# Minibinder substitutions against ribosomal silencing factor RsfS

Target, RsfS from Candidatus Schekmanbacteria (possibly one domain of the protein): MQAVQFALDKKAEEPVVFDVRKFTSIADYFFICHGNSDRQVKAITENIIEQFKNTGIKHLSAEGFGQCTWVILDYSDVIVHVFRKEERDYYNLEGLWGDATRVKIATAKKQG

Starting design, an 80-residue minibinder: MSERRLREALRKLLREARRRGPEEAAQFMRALPPVSEYLRGDAEARARAKRRFKELMAEHGGFSEEEAERILRLIEEAAR

The predicted pose of the binder on its target:
Amino acid sequence: MQAVQFALDKKAEEPVVFDVRKFTSIADYFFICHGNSDRQVKAITENIIEQFKNTGIKHLSAEGFGQCTWVILDYSDVIVHVFRKEERDYYNLEGLWGDATRVKIATAKKQG
Amino acid sequence: MSERRLREALRKLLREARRRGPEEAAQFMRALPPVSEYLRGDAEARARAKRRFKELMAEHGGFSEEEAERILRLIEEAAR
């Protein structure tokens, strides 16, 4: 859930989290968001990496970062997808997981 | 144990697909539900899932049928 806050710090758009444990073994969760340009995608991605690094967590891999039109970050139990908006709409991965449980996006502990 | 090995295999395959290009990564992502069905299904469900997996992997000229079958065998072995 920390990835959601890191993405929002750089104005990530429309974040969603899917609990995919019942549908695939590749991860426990997918986090999907977008930026409106490749520059915003880069900024979102860099912030996520930096903030996790500051907490002692390092991604296992990062793919697509050179173009920043669809970046995949491997954080063990969570796979992070940062899309440029055009690519998010085009690939529509969210349609695949429409039946998966969406995790509440706000904050993990939004009681106050 | 087999679930951890399977997860690692799937993660490696996703990285490799993304390195080929974004379309290939999308094809692999779309094919993940058939993989799960293949691994837990009976003979009829496995045949159906295998066919669906190959169709999705080959969309837009991504993976050949032979590549898709090889990938599915690697995934199955990792789940053993």
């Amino acid at each position: 859930m920390q990835a959601v806050q890191f993405a929002l710090d750089k104005k990530a758009e429309e974040p969603v989290v899917f609990d995919v444990r019942k549908f695939t073994s590749i991860a426990d969760y997918f986090f999907i968001c977008h930026g409106n340009s490749d520059r915003q995608v880069k900024a979102i991605t860099e912030n996520i990496i930096e903030q996790f690094k500051n907490t002692g967590i390092k991604h296992l891999s990062a793919e697509g970062f050179g173009q920043c039109t669809w970046v995949i970050l491997d954080y063990s139990d969570v796979i992070v997808h940062v899309f440029r908006k055009e690519e998010r709409d085009y690939y529509n991965l969210e349609g695949l997981w429409g039946d998966a449980t969406r995790v509440k996006i706000a904050t993990a502990k939004k009681q106050g | 144990m087999s679930e951890r090995r399977l997860r690692e295999a799937l993660r490696k395959l996703l990285r490799e697909a993304r390195r080929r290009g974004p379309e290939e990564a999308a094809q692999f992502m779309r094919a993940l539900p058939p993989v799960s069905e293949y691994l837990r299904g009976d003979a009829e469900a496995r045949a159906r899932a295998k066919r669906r997996f190959k169709e999705l992997m080959a969309e837009h000229g991504g993976f050949s049928e032979e590549e898709a079958e090889r990938i599915l065998r690697l995934i199955e072995e990792a789940a053993r």

The site combined a target loop running from Lys22 to Asp28, strands bearing Glu63, Trp70, Ile72 and Asp74, and a helical stretch around Tyr91 and Leu93. The binder met it with helices 1 and 2. Below, residues belong to the binder unless marked as the target's. Every structure and outcome here was computed, and none was measured.

## Trial 1: Arg18Phe + Gly62Leu

Arg18Phe + Gly62Leu reduced predicted binding relative to the starting design. Arg18, in helix 1, had lain against target Glu63 and Ile72 and hydrogen-bonded to the backbone of target Trp70, while loop residue Gly62 had no stable contact. The variant could not be placed reliably, leaving the cause unclear, and the starting design was kept.

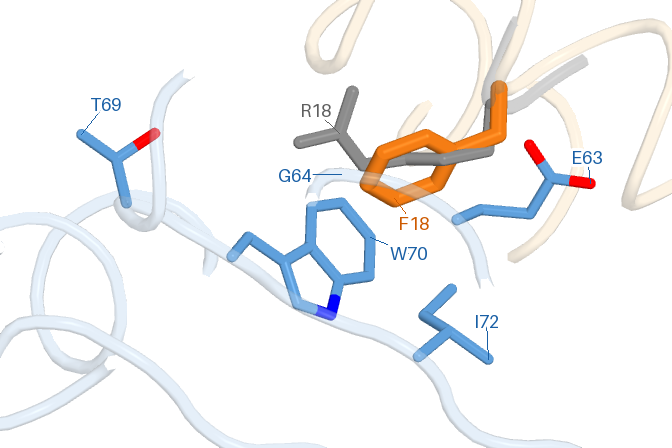
Arg18Phe near target Glu63, Trp70 and Ile72, with the old side chain gray, the new one orange and target residues blue. Each close-up shows one of several predicted models, with close polar atoms joined by dashes; the description keeps to bonds found in a majority of the models.

## Trial 2: Arg11Pro + Phe28Leu

With Arg11Pro + Phe28Leu, predicted binding was greatly reduced, and no trustworthy complex emerged. Arg11 had formed a salt bridge with target Asp74 and hydrogen bonds to the backbone of target Ile26 and Ser76; Phe28 only grazed target Ile26. Proline cannot supply those bonds and may also have distorted helix 1.

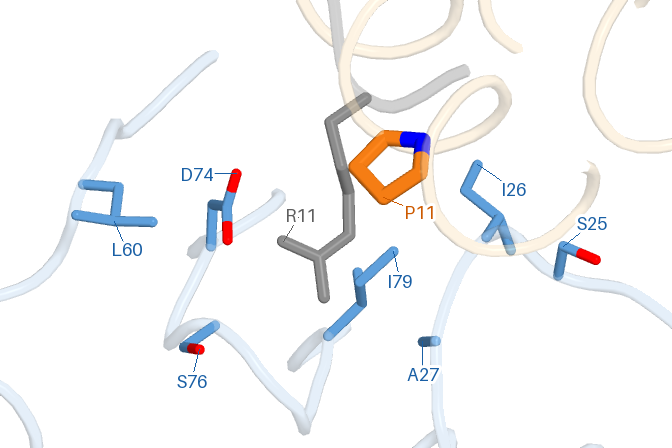
Arg11Pro, overlaid on the earlier design's pose, near target Ile26, Asp74 and Ser76.

## Trial 3: Arg18Phe + Ser36Asn + Phe63Tyr

Arg18Phe + Ser36Asn + Phe63Tyr improved predicted binding and became the best design so far. Phe18 gave up arginine's hydrogen bond but packed against target Glu63, Gly64, Trp70 and Ile72, a surface that plausibly suited a flat ring. Ser36 had bonded to the backbone of target Phe23; Asn36 bonded to that of target Lys22 and rested on target Phe23 and Thr24. Binder loop position 63 stayed outside the interface. No substitution could be credited alone.

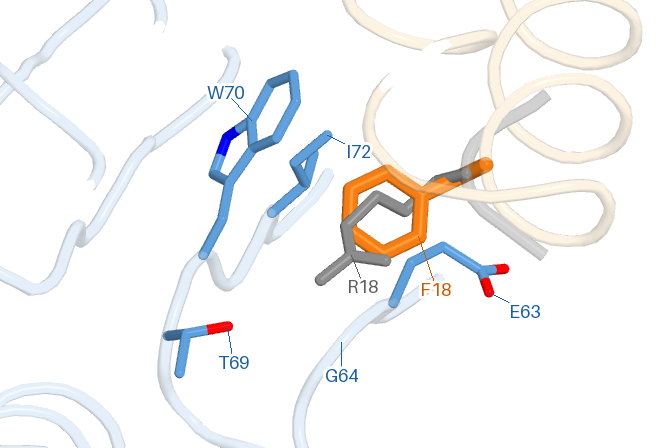
Arg18Phe beside target Glu63, Gly64, Trp70 and Ile72.

## Trial 4: Leu6Met + Pro33Asp

Leu6Met + Pro33Asp sharply reduced predicted binding compared with the new best design. Leu6 had rested on target Ser25, and Pro33, in helix 2, on target Trp97. Aspartate is a poor replacement for a nonpolar contact with tryptophan, but the variant's placement was too uncertain to confirm this explanation.

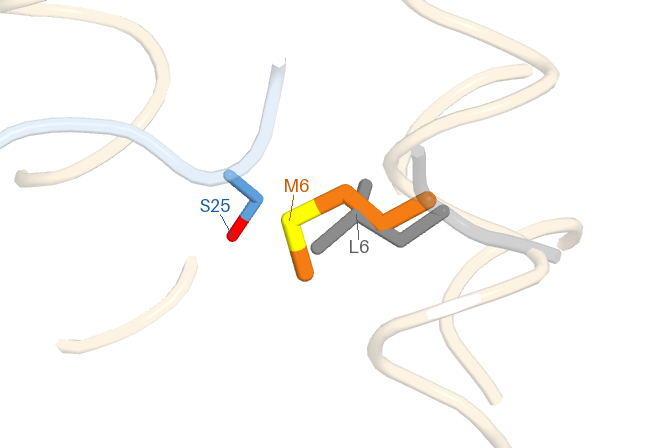
Leu6Met near target Ser25.

## Trial 5: Arg7Tyr + Arg11Lys

For Arg7Tyr + Arg11Lys, predicted binding was much reduced and the binder's position unresolved. Arg7 had formed salt bridges with target Asp28 and Asp77 and a hydrogen bond to the backbone of target Ser25. Lysine preserved the charge at position 11, whereas tyrosine removed it at position 7, making the latter the likelier cause.

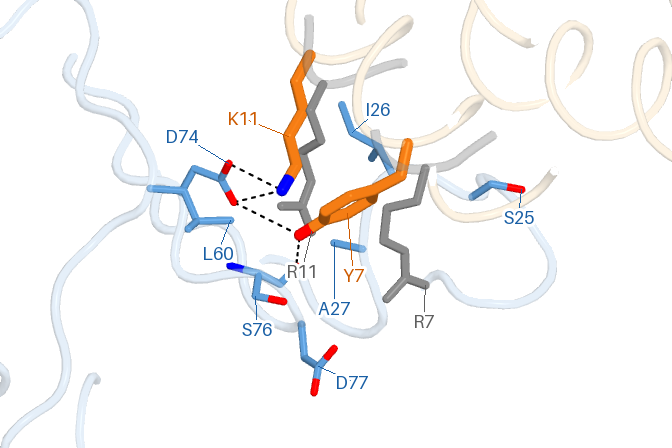
Arg7Tyr + Arg11Lys near target Ser25, Ile26, Asp74 and Asp77.

## Trial 6: Glu3Asp + Phe18Ile + Arg19Trp

Glu3Asp + Phe18Ile + Arg19Trp reduced predicted binding. Ile18 reached target Phe65 but lost the ring's contacts with target Gly64 and Trp70. Trp19 replaced a salt bridge to target Glu63 with a hydrogen bond, and position 3 still only brushed target Ser25. Either the lost ring or the lost charge could have mattered.

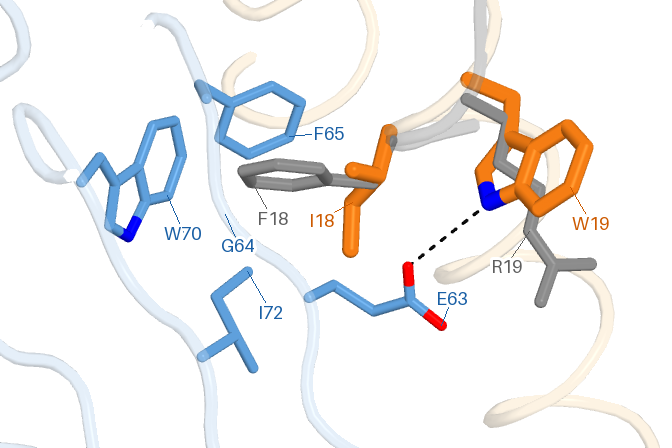
Phe18Ile + Arg19Trp with target Glu63, Phe65, Trp70 and Ile72.

## Trial 7: Arg11Lys + Met29Leu

Arg11Lys + Met29Leu gave improved predicted binding, and both were carried forward. Lys11 made fewer contacts than arginine but retained the salt bridge to target Asp74 and the bond to the backbone of target Ser76. In helix 2, Leu29 kept methionine's contacts with target Phe30 and Leu93 and exchanged target His81 for Trp70, perhaps fitting this hydrophobic patch better. Lysine was evidently tolerated here, pointing further to Arg7Tyr in trial 5.

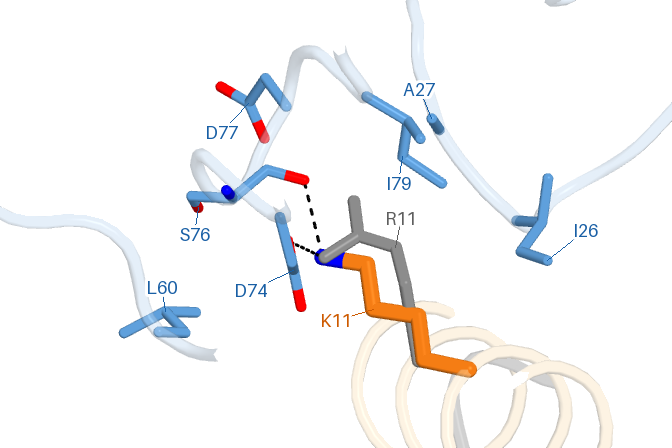
Arg11Lys with target Ile26, Asp74 and Ser76.

## Trial 8: Arg15Asn + Pro33Glu

After Arg15Asn + Pro33Glu, predicted binding was reduced. Asn15 still touched target Glu63 and added a hydrogen bond to target Ser61, but offered no positive charge to this acidic area. Glu33 lost proline's contact with target Trp97, and Asn36 came away from the target loop, suggesting that this part of helix 2 had loosened.

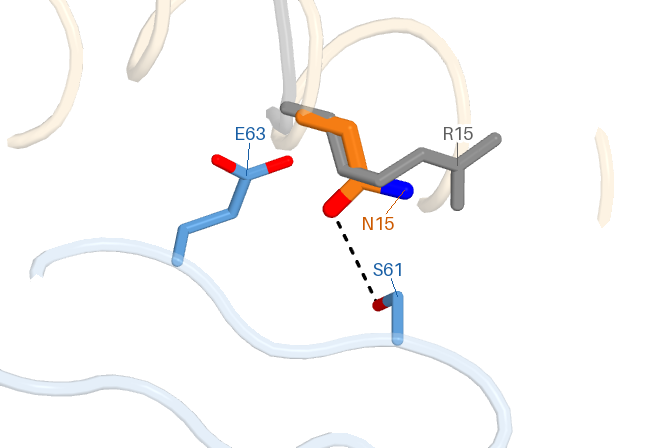
Arg15Asn beside target Ser61 and Glu63.

## Trial 9: Leu10Ile + Phe18Thr + Pro22Asn

Leu10Ile + Phe18Thr + Pro22Asn also reduced predicted binding. Ile10 kept target Ile26 but lost target Ser25, and the small Thr18 retained only target Glu63 from the ring's partners. Asn22 stayed on target Trp70 and added target Tyr91 and a hydrogen bond to target Thr69, apparently too little to offset the lost packing.

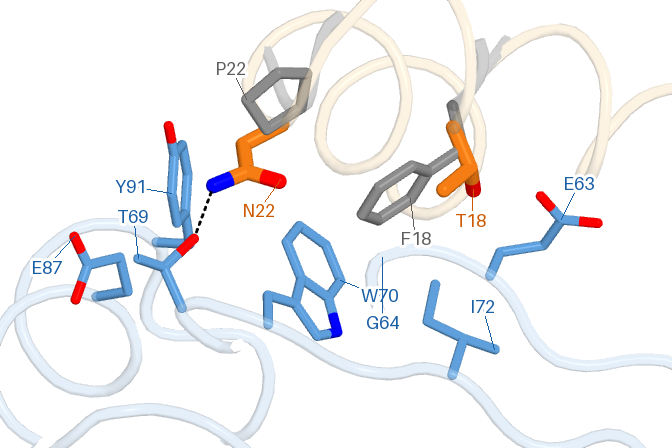
Phe18Thr + Pro22Asn with target Glu63, Thr69, Trp70 and Tyr91.

## Trial 10: Ser2Asn + Lys12Arg + Pro33Lys

With Ser2Asn + Lys12Arg + Pro33Lys, predicted binding improved, giving a new best design so far. Positions 2 and 12 had no lasting target contact before or after. Lys33 packed against target Phe23, whereas proline had touched target Trp97. Lysine's long aliphatic stem can lie along a ring, and its charge may have suited this acidic target better than aspartate or glutamate did, though its contribution was not isolated.

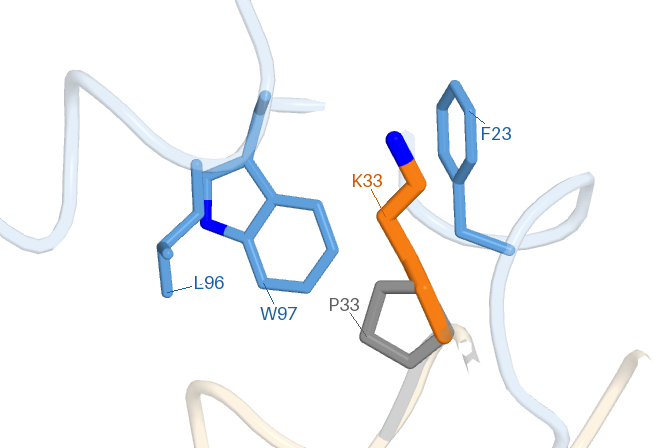
Pro33Lys near target Phe23, Leu96 and Trp97.

## Trial 11: Lys11Arg + Phe18Arg

Lys11Arg + Phe18Arg, which restored the original residues, reduced predicted binding. Arg11 regained its bond to the backbone of target Ile26, and Arg18 its bond to that of target Trp70. However, the ring's packing on target Gly64 and Trp70 disappeared, as did Asn36's contact with target Thr24. Extra hydrogen bonds did not guarantee a better prediction.

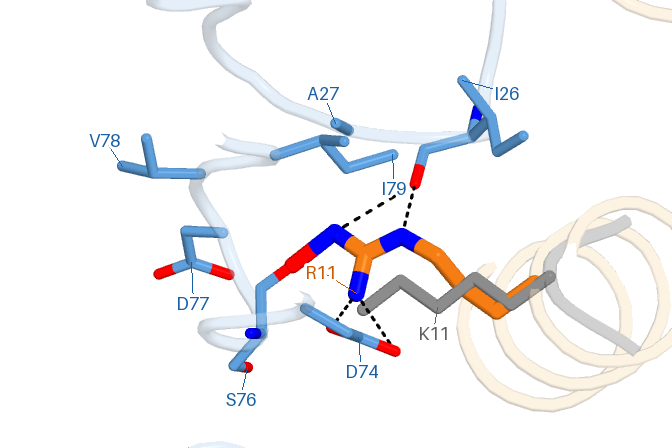
Lys11Arg with target Ile26, Asp74, Ser76 and Ile79.

## Trial 12: Leu29Pro

Leu29Pro alone greatly reduced predicted binding. Proline kept target Leu93 but lost target Phe30 and Trp70. Nearby Pro22 and Ala25 also left target Trp70, consistent with proline both underfilling the hydrophobic patch and disturbing helix 2.

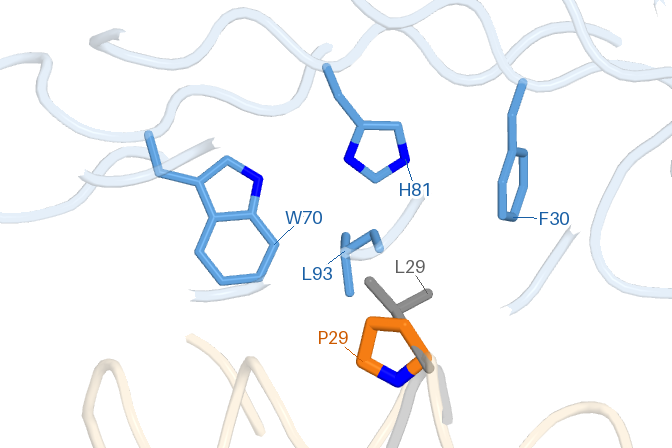
Leu29Pro with target Phe30, Trp70 and Leu93.

## Trial 13: Leu14Gln

Leu14Gln reduced predicted binding. Glutamine touched target Ile26 just as leucine had, but put a polar amide against a hydrocarbon side chain, probably at a cost in desolvation. Lys11 and Arg15 gained contacts, while Leu29 lost target Phe30 and Leu32 lost target Thr24.

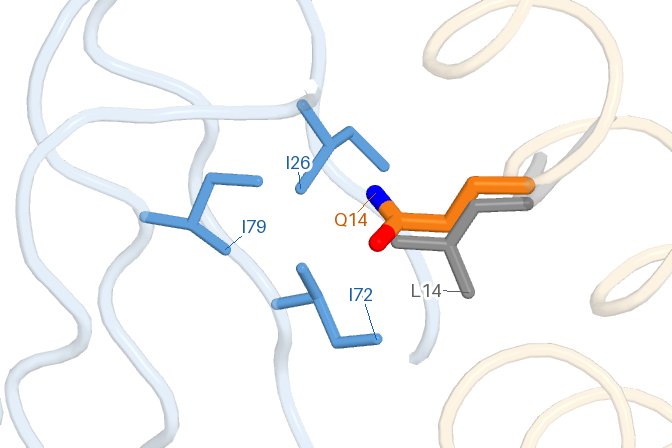
Leu14Gln near target Ile26, Ile72 and Ile79.

## Trial 14: Leu10Glu + Phe18Leu

Leu10Glu + Phe18Leu left predicted binding much reduced. Glu10 kept leucine's contacts and added a bond to the backbone of target Ile26, but placed a charge against that nonpolar residue, which was probably costly. Leu18 touched target Phe65 and Ile72 in place of target Gly64 and Trp70.

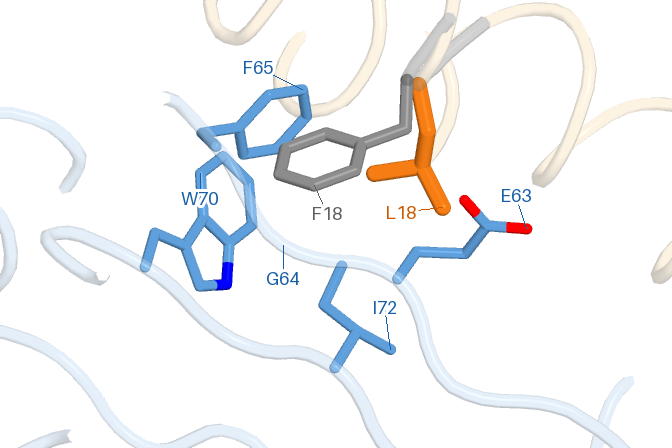
Phe18Leu with target Gly64, Phe65, Trp70 and Ile72.

## Trial 15: Glu3Gln + Leu6Tyr + Phe18Met

For Glu3Gln + Leu6Tyr + Phe18Met, the reduction in predicted binding was large. Gln3 lost the hydrogen bond that Glu3 by then made with target Ser25, while the bulkier Tyr6 still rested on that serine. Met18, like isoleucine and leucine, reached target Phe65 and left target Trp70. A new salt bridge from Lys33 to target Asp99 did not compensate.

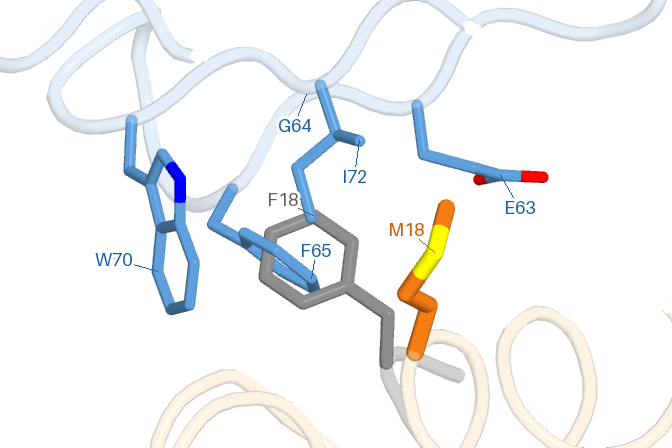
Phe18Met with target Glu63, Phe65, Trp70 and Ile72.

## Trial 16: Arg4Met + Lys11Glu + Phe18Lys

Arg4Met + Lys11Glu + Phe18Lys strongly reduced predicted binding, with no dependable model of the complex. Arg4 had made no consistent contact. The likelier causes were reversing the charge that had paired with target Asp74 and removing the ring from target Trp70.

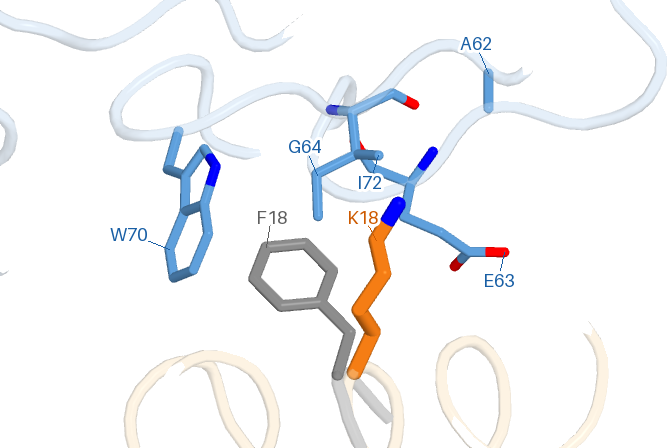
Phe18Lys, overlaid on the earlier design's pose, near target Glu63, Gly64 and Trp70.

## Trial 17: Lys11Glu + Arg15His

With Lys11Glu + Arg15His, predicted binding was again greatly reduced. Glu11 sat close to target Asp74, replacing a salt bridge with an encounter between like charges. His15 stayed on target Glu63, added a hydrogen bond to it and reached target Ser61, so repulsion at position 11 seemed the stronger explanation.

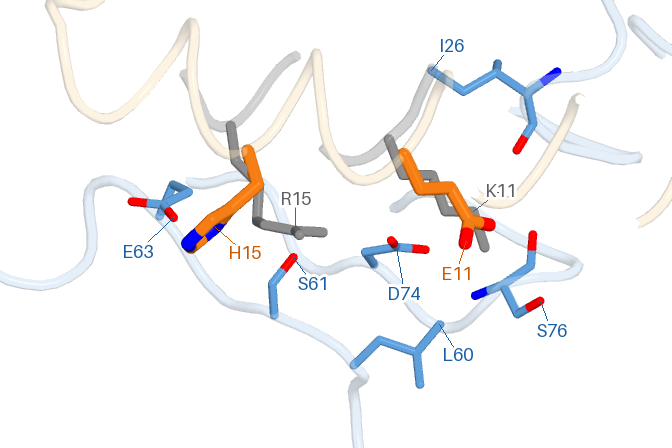
Lys11Glu + Arg15His with target Ser61, Glu63 and Asp74.

## Trial 18: Gly62Leu

Gly62Leu on its own improved predicted binding and was kept. Neither residue at this loop position contacted the target steadily, so contacts did not explain the gain; leucine may have restricted the loop's flexibility. Both substitutions from trial 1 had now appeared in improved designs, suggesting that their effects depended on the surrounding sequence.

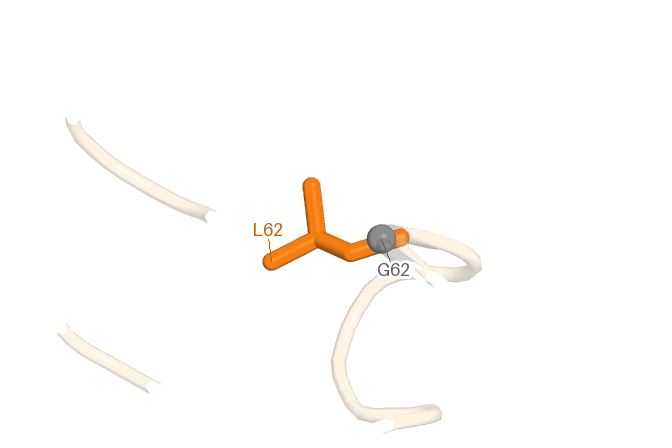
Gly62Leu, with no target residue close enough to be drawn.

## Final design

The best design overall came from trial 18: MNERRLREALKRLLREAFRRGPEEAAQFLRALKPVNEYLRGDAEARARAKRRFKELMAEHGLYSEEEAERILRLIEEAAR

It carried Ser2Asn + Arg11Lys + Lys12Arg + Arg18Phe + Met29Leu + Pro33Lys + Ser36Asn + Gly62Leu + Phe63Tyr. Predicted binding was greatly improved over the start, and the interface was modelled with confidence.

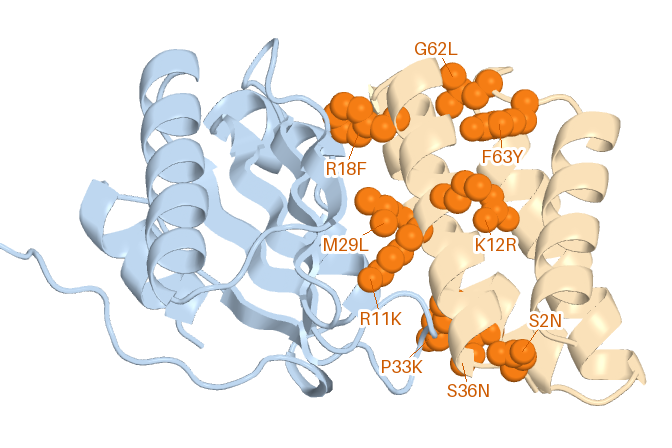
The final complex, with the target pale blue, the binder pale orange and side chains that differ from the start shown as orange spheres.

## What the predictions favored

Along helix 1, the predictions favored positive charges facing the target's acids: Arg7 at target Asp28 and Asp77, Lys11 at target Asp74, and Arg15 and Arg19 near target Glu63. Between these, they favored leucines at positions 6, 10 and 14, covering target Ser25 and Ile26.

Around target Trp70, the preferred side chains were an aromatic Phe18 and a hydrophobic Leu29, which also reached target Phe30 and Leu93. Every replacement of Phe18 accompanied reduced predicted binding, though always alongside other substitutions. Further along helix 2, Lys33 and Asn36 suited the target loop around Phe23.

The changes to avoid were proline at positions 11 and 29, loss of the positive charge at 7, acidic residues at 10, 11 and 33, and a polar residue at 14. Only the effects of Leu29Pro, Leu14Gln and Gly62Leu were isolated, so the other preferences remained inferences from combined substitutions.